# Designing a minibinder against a MAPEG-domain protein

The target is a MAPEG-domain-containing protein from Caulochytrium protostelioides.

Target sequence: MFFSAIVPSDKDYSLYMIPALWFSWIAPQAARVFLTSRFTKYHSIAQPRVENDPTLLRAKLTQRQFDLLIRLRSAHENSLEFLALAVPVLLMQHLPRAGTTVRGRNDFALTVSALRAVYVLIYALQFKRKLAIVRSATWFTSIYVLVRAALHVAGQVAKHS

Starting binder: MSVEEAEDMLDEIYAAHMRFYAEVDEHAPDDDDEPSEESERHALEAFAVLQRDLIEIADKYKQ

Backbone model:
């Protein structure tokens, strides 16, 4: 569970972003495995090919159940991709010549973690098609935050070398 | 292009996309309604505006 909050501290808590993003990657997969078992009356561990093959899953599910499982799979895969982008940008901010502050790193980590939590939560909600717009905007904002932070660090390193 | 100019350009690109998302959201049908030709036309018009905004940004920073 992630909270959206300002971190008022002179201590550097930014590395907690890493386990927060690991959770955002693992939680959709765990939910998908559990729900596949509930929906198909099969244990997904015993028949993993059924879980991974959309054609086989569709034969055993309602349209609504199938759509939910596909969304959870997509959220899981997207979270892994995002982790690969976000962690290097965080670590770059800890370089000796990065020119970042404790507050700046904490704000970055909180912002990215919160955006990811909102993104994954929107994926879990299947109530409104209109939420796809909000999901896309949330994703694009996350990329903007990452690219802007990386650009700043790159500029600071080049300036001081 | 300086890092400061690159940051400014990125901020403008971001703002243009947020205007696009807001416009599409404003005219999107509720989940109770089926997509319409009108809502699709508004989305295409919003996309055309985004494209023009991006071209203007590129021209502004092409130095």
């Amino acid at each position: 569970m992630f909270f959206s909050a300002i971190v008022p501290s002179d201590k550097d808590y930014s590395l907690y972003m890493i386990p927060a993003l690991w959770f955002s990657w693992i939680a959709p997969q765990a939910a998908r495995v559990f729900l596949t078992s509930r929906f198909t009356k099969y244990h997904s561990i015993a028949q993993p090919r059924v879980e991974n093959d959309p054609t086989l899953l569709r034969a055993k599910l309602t349209q609504r159940q199938f759509d939910l499982l596909i969304r959870l799979r997509s959220a899981h895969e997207n979270s892994l991709e995002f982790l690969a982008l976000a962690v290097p940008v965080l670590l770059m901010q800890h370089l000796p010549r990065a020119g970042t502050t404790v507050r700046g790193r904490n704000d970055f980590a909180l912002t990215v973690s919160a955006l990811r939590a909102v993104y994954v939560l929107i994926y879990a909600l299947q109530f409104k098609r209109k939420l796809a717009i909000v999901r896309s905007a949330t994703w694009f904002t996350s990329i903007y935050v990452l690219v802007r932070a990386a650009l700043h660090v790159a500029g600071q390193v080049a300036k001081h070398s | 292009m300086s890092v400061e100019e690159a940051e400014d350009m990125l901020d403008e690109i971001y703002a243009a996309h947020m205007r696009f998302y807001a416009e599409v959201d404003e005219h999107a049908p509720d989940d109770d309604d089926e997509p319409s030709e009108e809502s699709e036309r508004h989305a295409l018009e919003a996309f055309a505006v985004l494209q023009r905004d991006l071209i203007e940004i590129a021209d502004k920073y092409k130095q």

Every structure and outcome here was predicted by computer, and no binding was measured.

Mutant 1. The binder swap L10E underperformed the starting design in silico by a wide margin. L10, on the binder's first helix, had nestled against target Y144, V147 and R148, and with glutamate the model could not place the binder reliably. Burying a charge there was probably too costly, even beside an arginine.

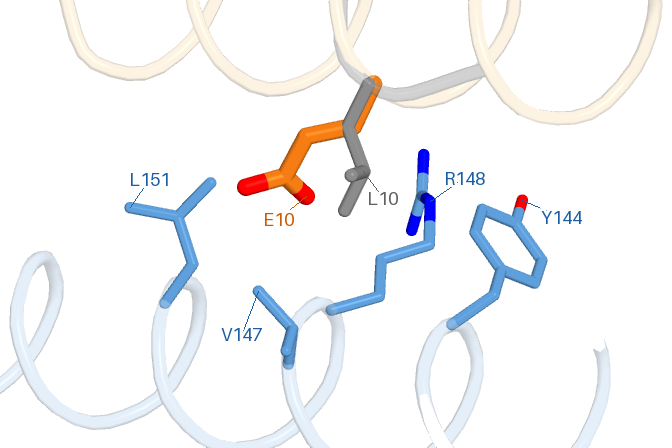
L10E overlaid on the starting pose near target Y144, V147 and R148, with the old side chain gray, the new one orange and target residues blue. These views use one predicted model apiece and draw its polar contacts as dashes; the discussion ignores those that don't recur across predictions.

Mutant 2. Y14W/Y21F/A28T/D32E raised predicted affinity and became the baseline. On the first helix, W14 still lay against target F140, T141 and Y144 and hydrogen-bonded to T141, while F21 kept the tyrosine's partners. In the following loop, T28 touched target I133 and made a backbone hydrogen bond to K130, and the longer E32 formed a salt bridge with target R129. Any of the four swaps could have contributed.

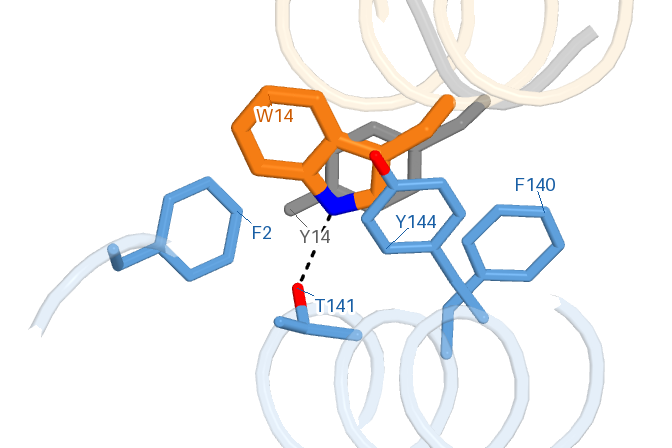
Y14W beside target F140, T141 and Y144.

Mutant 3. Predicted affinity fell sharply with W14V/T28I/P29W/D30Y, and no dependable pose emerged. Valine removed the broad ring at binder position 14, while the loop swaps altered three residues around target K130, including D30, which had paired with its charge. The damage could not be traced to one swap.

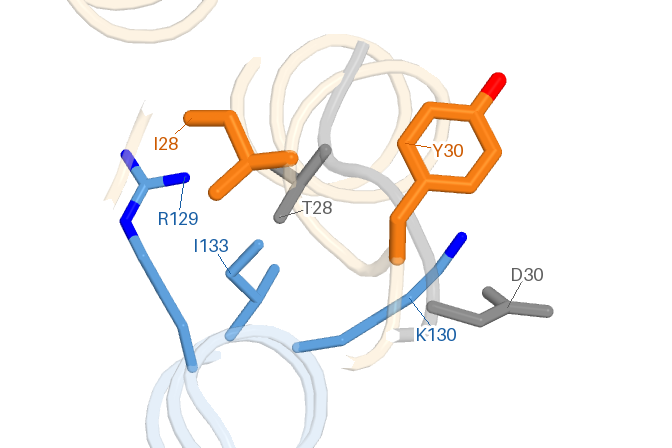
D30Y and T28I overlaid on the baseline pose near target R129, K130 and I133.

Mutant 4. F21I alone badly underperformed in silico. The binder's phenylalanine had covered target I133, S136, A137 and F140, but with isoleucine the docking became uncertain. Both are hydrophobic, so shape probably mattered: a short, branched side chain cannot spread across a helix surface as a flat ring does.

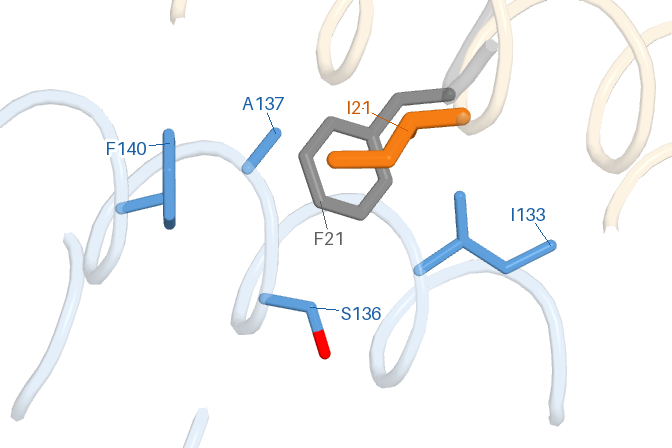
F21I beside target I133, S136, A137 and F140.

Mutant 5. L10E/D11V/W14M/D25K had much lower predicted affinity and no trustworthy pose. L10E had already been harmful alone. In addition, valine removed the groups that let binder D11 bond to target Y144 and R148, methionine replaced the W14 ring, and K25 put a positive charge where aspartate had paired with target K130.

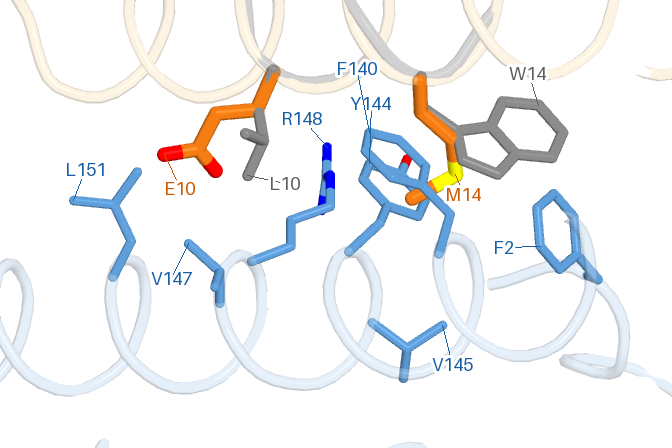
L10E and W14M overlaid on the baseline pose near target F140, Y144, V147 and R148.

Mutant 6. F21W/D33N performed about level with the baseline in silico and was not kept. W21 held on to target I133, S136 and A137 but lost F140. In the binder loop, N33 grazed target F127, K128 and R129, where D33 had made no lasting contact. A larger ring at position 21 seemed acceptable, with no evident benefit.

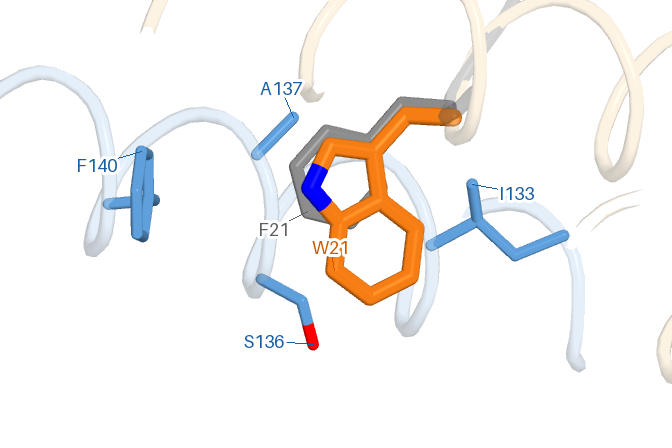
F21W beside target I133, S136, A137 and F140.

Mutant 7. With L10I/D11S/D25G/E34K, predicted affinity dropped steeply and the binder's position was unresolved. The swaps reshaped position 10, removed the acids that paired with target R148 and K130, and placed a lysine near target R129. Losing charge complementarity was a plausible cause, as was putting flexible glycine in a helix.

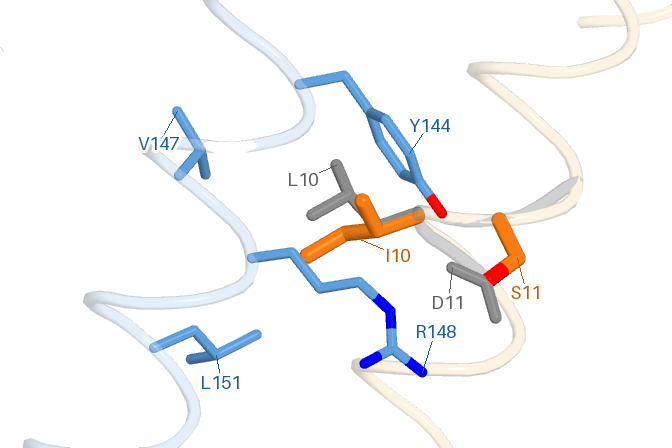
L10I and D11S overlaid on the baseline pose near target Y144, V147 and R148.

Mutant 8. L10F fell far short of the baseline in silico. The binder still docked, but F10 touched target V147 and L151, giving up leucine's contacts with Y144 and R148. The ring apparently fitted this spot poorly, so hydrophobicity alone was not enough.

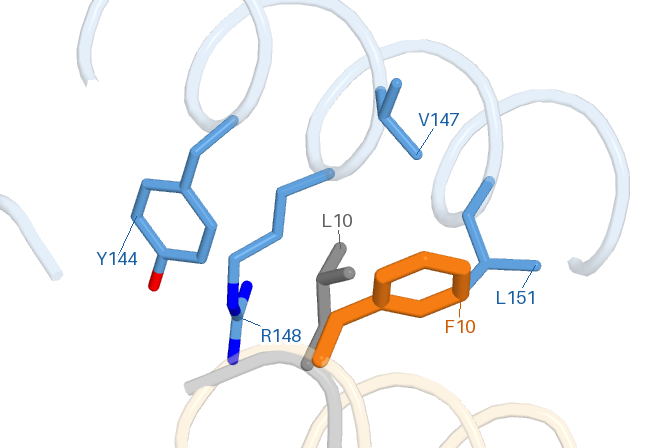
L10F beside target Y144, V147, R148 and L151.

Mutant 9. D25Y outperformed the baseline in silico and replaced it. Near the end of the binder's first helix, D25 had made a salt bridge and a backbone hydrogen bond with target K130. Tyrosine gave up both, yet rested against K130, I133 and V134. Covering those nonpolar surfaces was probably worth more than an ion pair that competes with water.

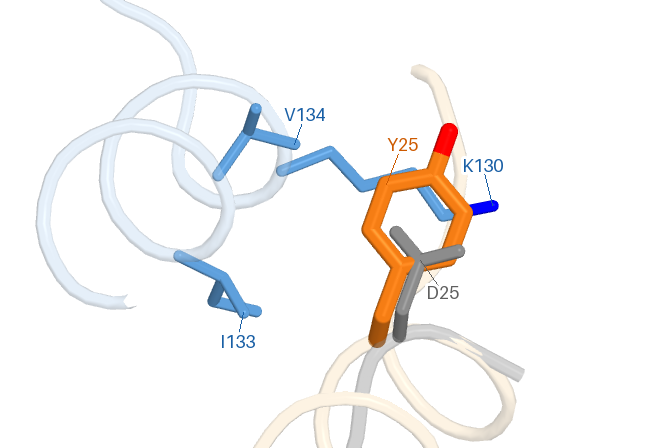
D25Y beside target K130, I133 and V134.

Mutant 10. W14E/F21Y lowered predicted affinity drastically, leaving no convincing pose. Tyrosine merely restored the starting residue at binder position 21. Glutamate was the likelier cause, since it put a charge where tryptophan had covered target F140, T141 and Y144.

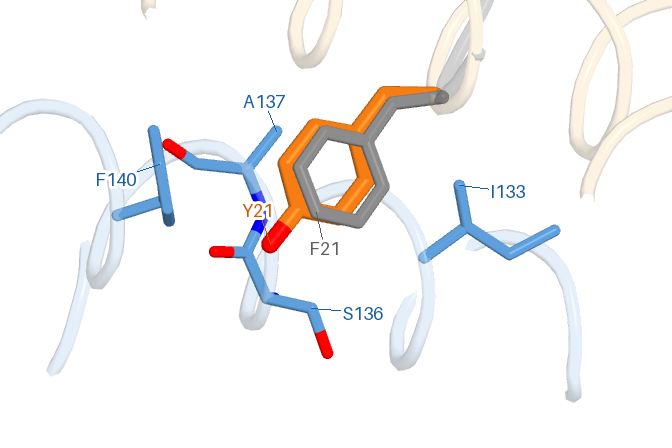
F21Y overlaid on the baseline pose near target I133, S136, A137 and F140.

Mutant 11. L10M/V24P/D33Q/S39A underperformed heavily in silico, and the model settled on no clear complex. Binder V24 had touched target I133, and proline there could have distorted the helix. The mutant also changed the snug L10, removed the salt bridge D33 now made with target K128, and trimmed S39 on the second helix, near target R129. Their effects could not be separated.

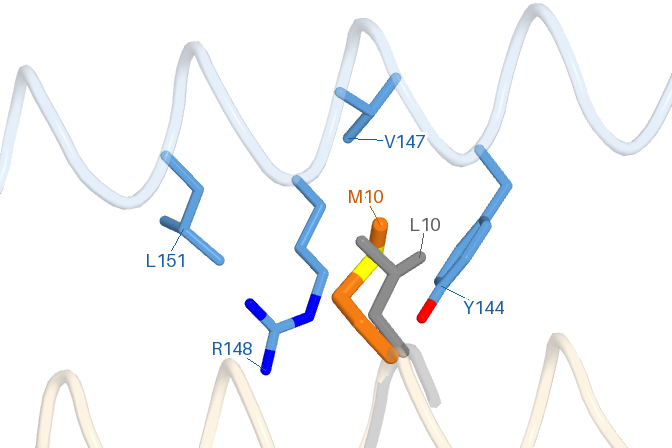
L10M overlaid on the baseline pose near target Y144, V147 and R148.

Mutant 12. Predicted affinity was higher for E7I/D33E, which became the baseline. Early in the binder's first helix, E7 had touched target L151 and hydrogen-bonded to H152. I7 exchanged that bond for packing against R148, L151 and H152, while binder A6 lost touch with L151. E33 only brushed the target and lacked D33's salt bridge. The isoleucine looked the likelier source of the gain, though it was not tested alone.

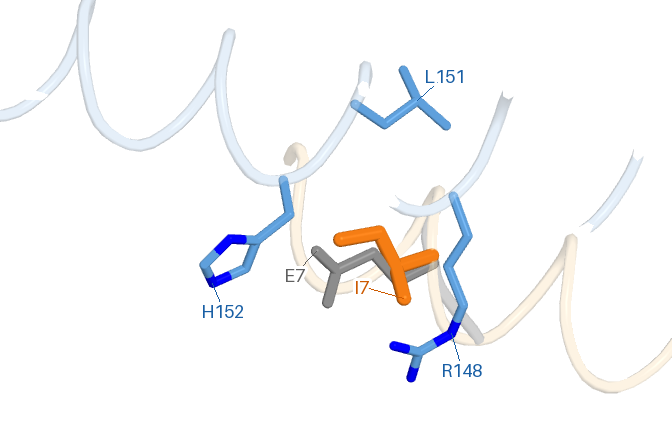
E7I beside target R148, L151 and H152.

Mutant 13. F21I/V24I/E33Y/P35V underperformed in silico. Of phenylalanine's four target partners, I21 retained only A137, supporting the idea that this position needed a ring. I24 and V35 kept their contacts with target I133 and R129, and Y33 leaned on target F127 and K128. Elsewhere, binder M18, D30 and S39 each lost an interaction.

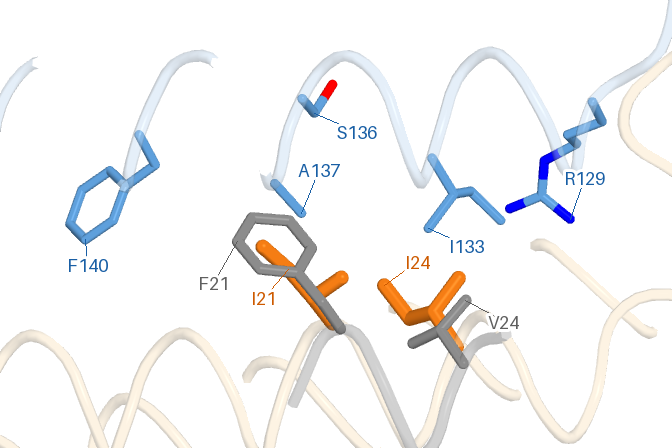
F21I and V24I beside target R129, I133, S136, A137 and F140.

Mutant 14. L10I/F21Y left predicted affinity essentially unchanged, so the baseline stayed. Binder I10 met the same target residues as leucine, Y144, V147 and R148, suggesting that a similarly sized aliphatic side chain could fill the spot. Y21 covered target I133, S136 and A137, but not F140.

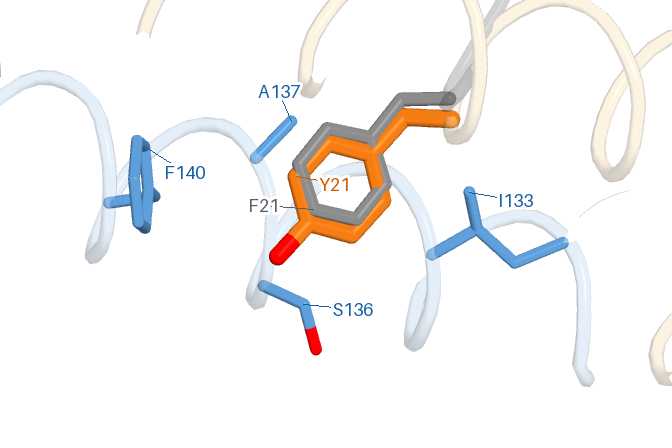
F21Y, from the L10I/F21Y mutant, beside target I133, S136, A137 and F140.

Mutant 15. F21Y alone matched the baseline in silico, near enough, and was not adopted. Binder Y21 again lost only target F140, so that particular contact seemed dispensable. The result also implied that L10I had been roughly neutral, and pointed further toward W14E as the trouble in mutant 10.

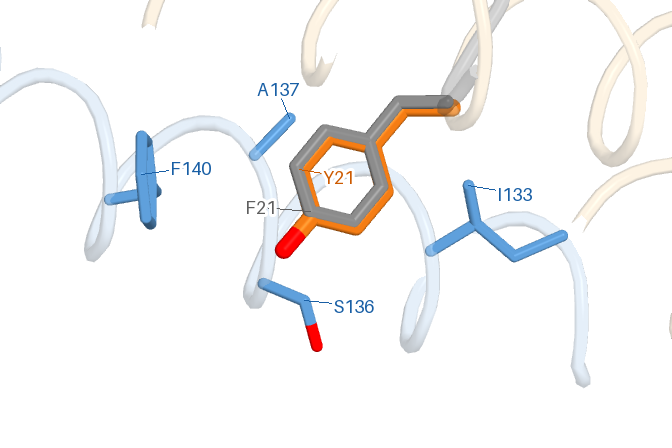
F21Y beside target I133, S136, A137 and F140.

Mutant 16. L10Y/Y25F/E32V/E34K had far lower predicted affinity. Binder Y10 lost target R148, echoing the earlier ring at this position, and F25 lost target I133. V32 still touched target R129 but without glutamate's salt bridge or backbone hydrogen bond, and binder S39 also lost its bond to that arginine. K34 made no stable contact. Several parts of the interface changed, so no single swap could be blamed.

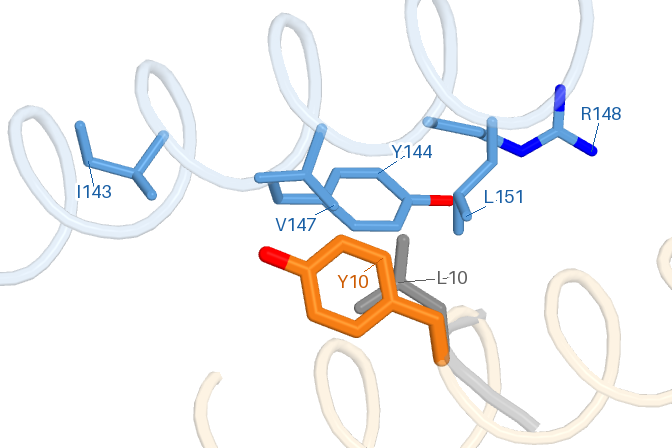
L10Y beside target Y144, V147 and R148.

The best design was mutant 12, carrying E7I/Y14W/Y21F/D25Y/A28T/D32E/D33E. It far outperformed the starting binder in silico, with a confidently modelled interface.

Final binder: MSVEEAIDMLDEIWAAHMRFFAEVYEHTPDDEEEPSEESERHALEAFAVLQRDLIEIADKYKQ

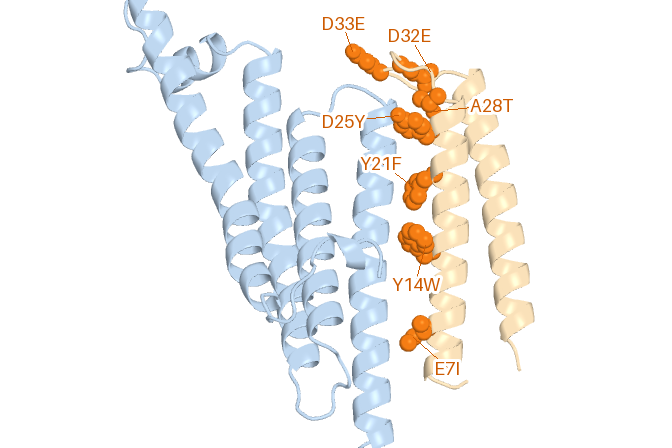
The final complex, with the target pale blue, the binder pale orange and side chains that differ from the start as orange spheres.

For this target, the predictions favored a binder helix laid along the target helix from K130 to G155. Binder position 10 needed a compact aliphatic residue, leucine or isoleucine, against target Y144, V147 and R148. Position 21 needed an aromatic ring over target I133, S136 and A137, with phenylalanine, tyrosine and tryptophan all serving. Tyrosine beat aspartate at 25. The best design also had tryptophan at 14 and isoleucine at 7, although neither was tested alone.

Around that core, the favored design met the target's positive charges with acids: binder D11 with target R148, and loop residues D30 and E32 with target K130 and R129. The predictions argued most directly against an acid or a ring at binder position 10 and isoleucine at 21. Evidence from combined swaps also cautioned against losing the ring at 14, stripping away those acids, or putting proline or glycine in the binding helix.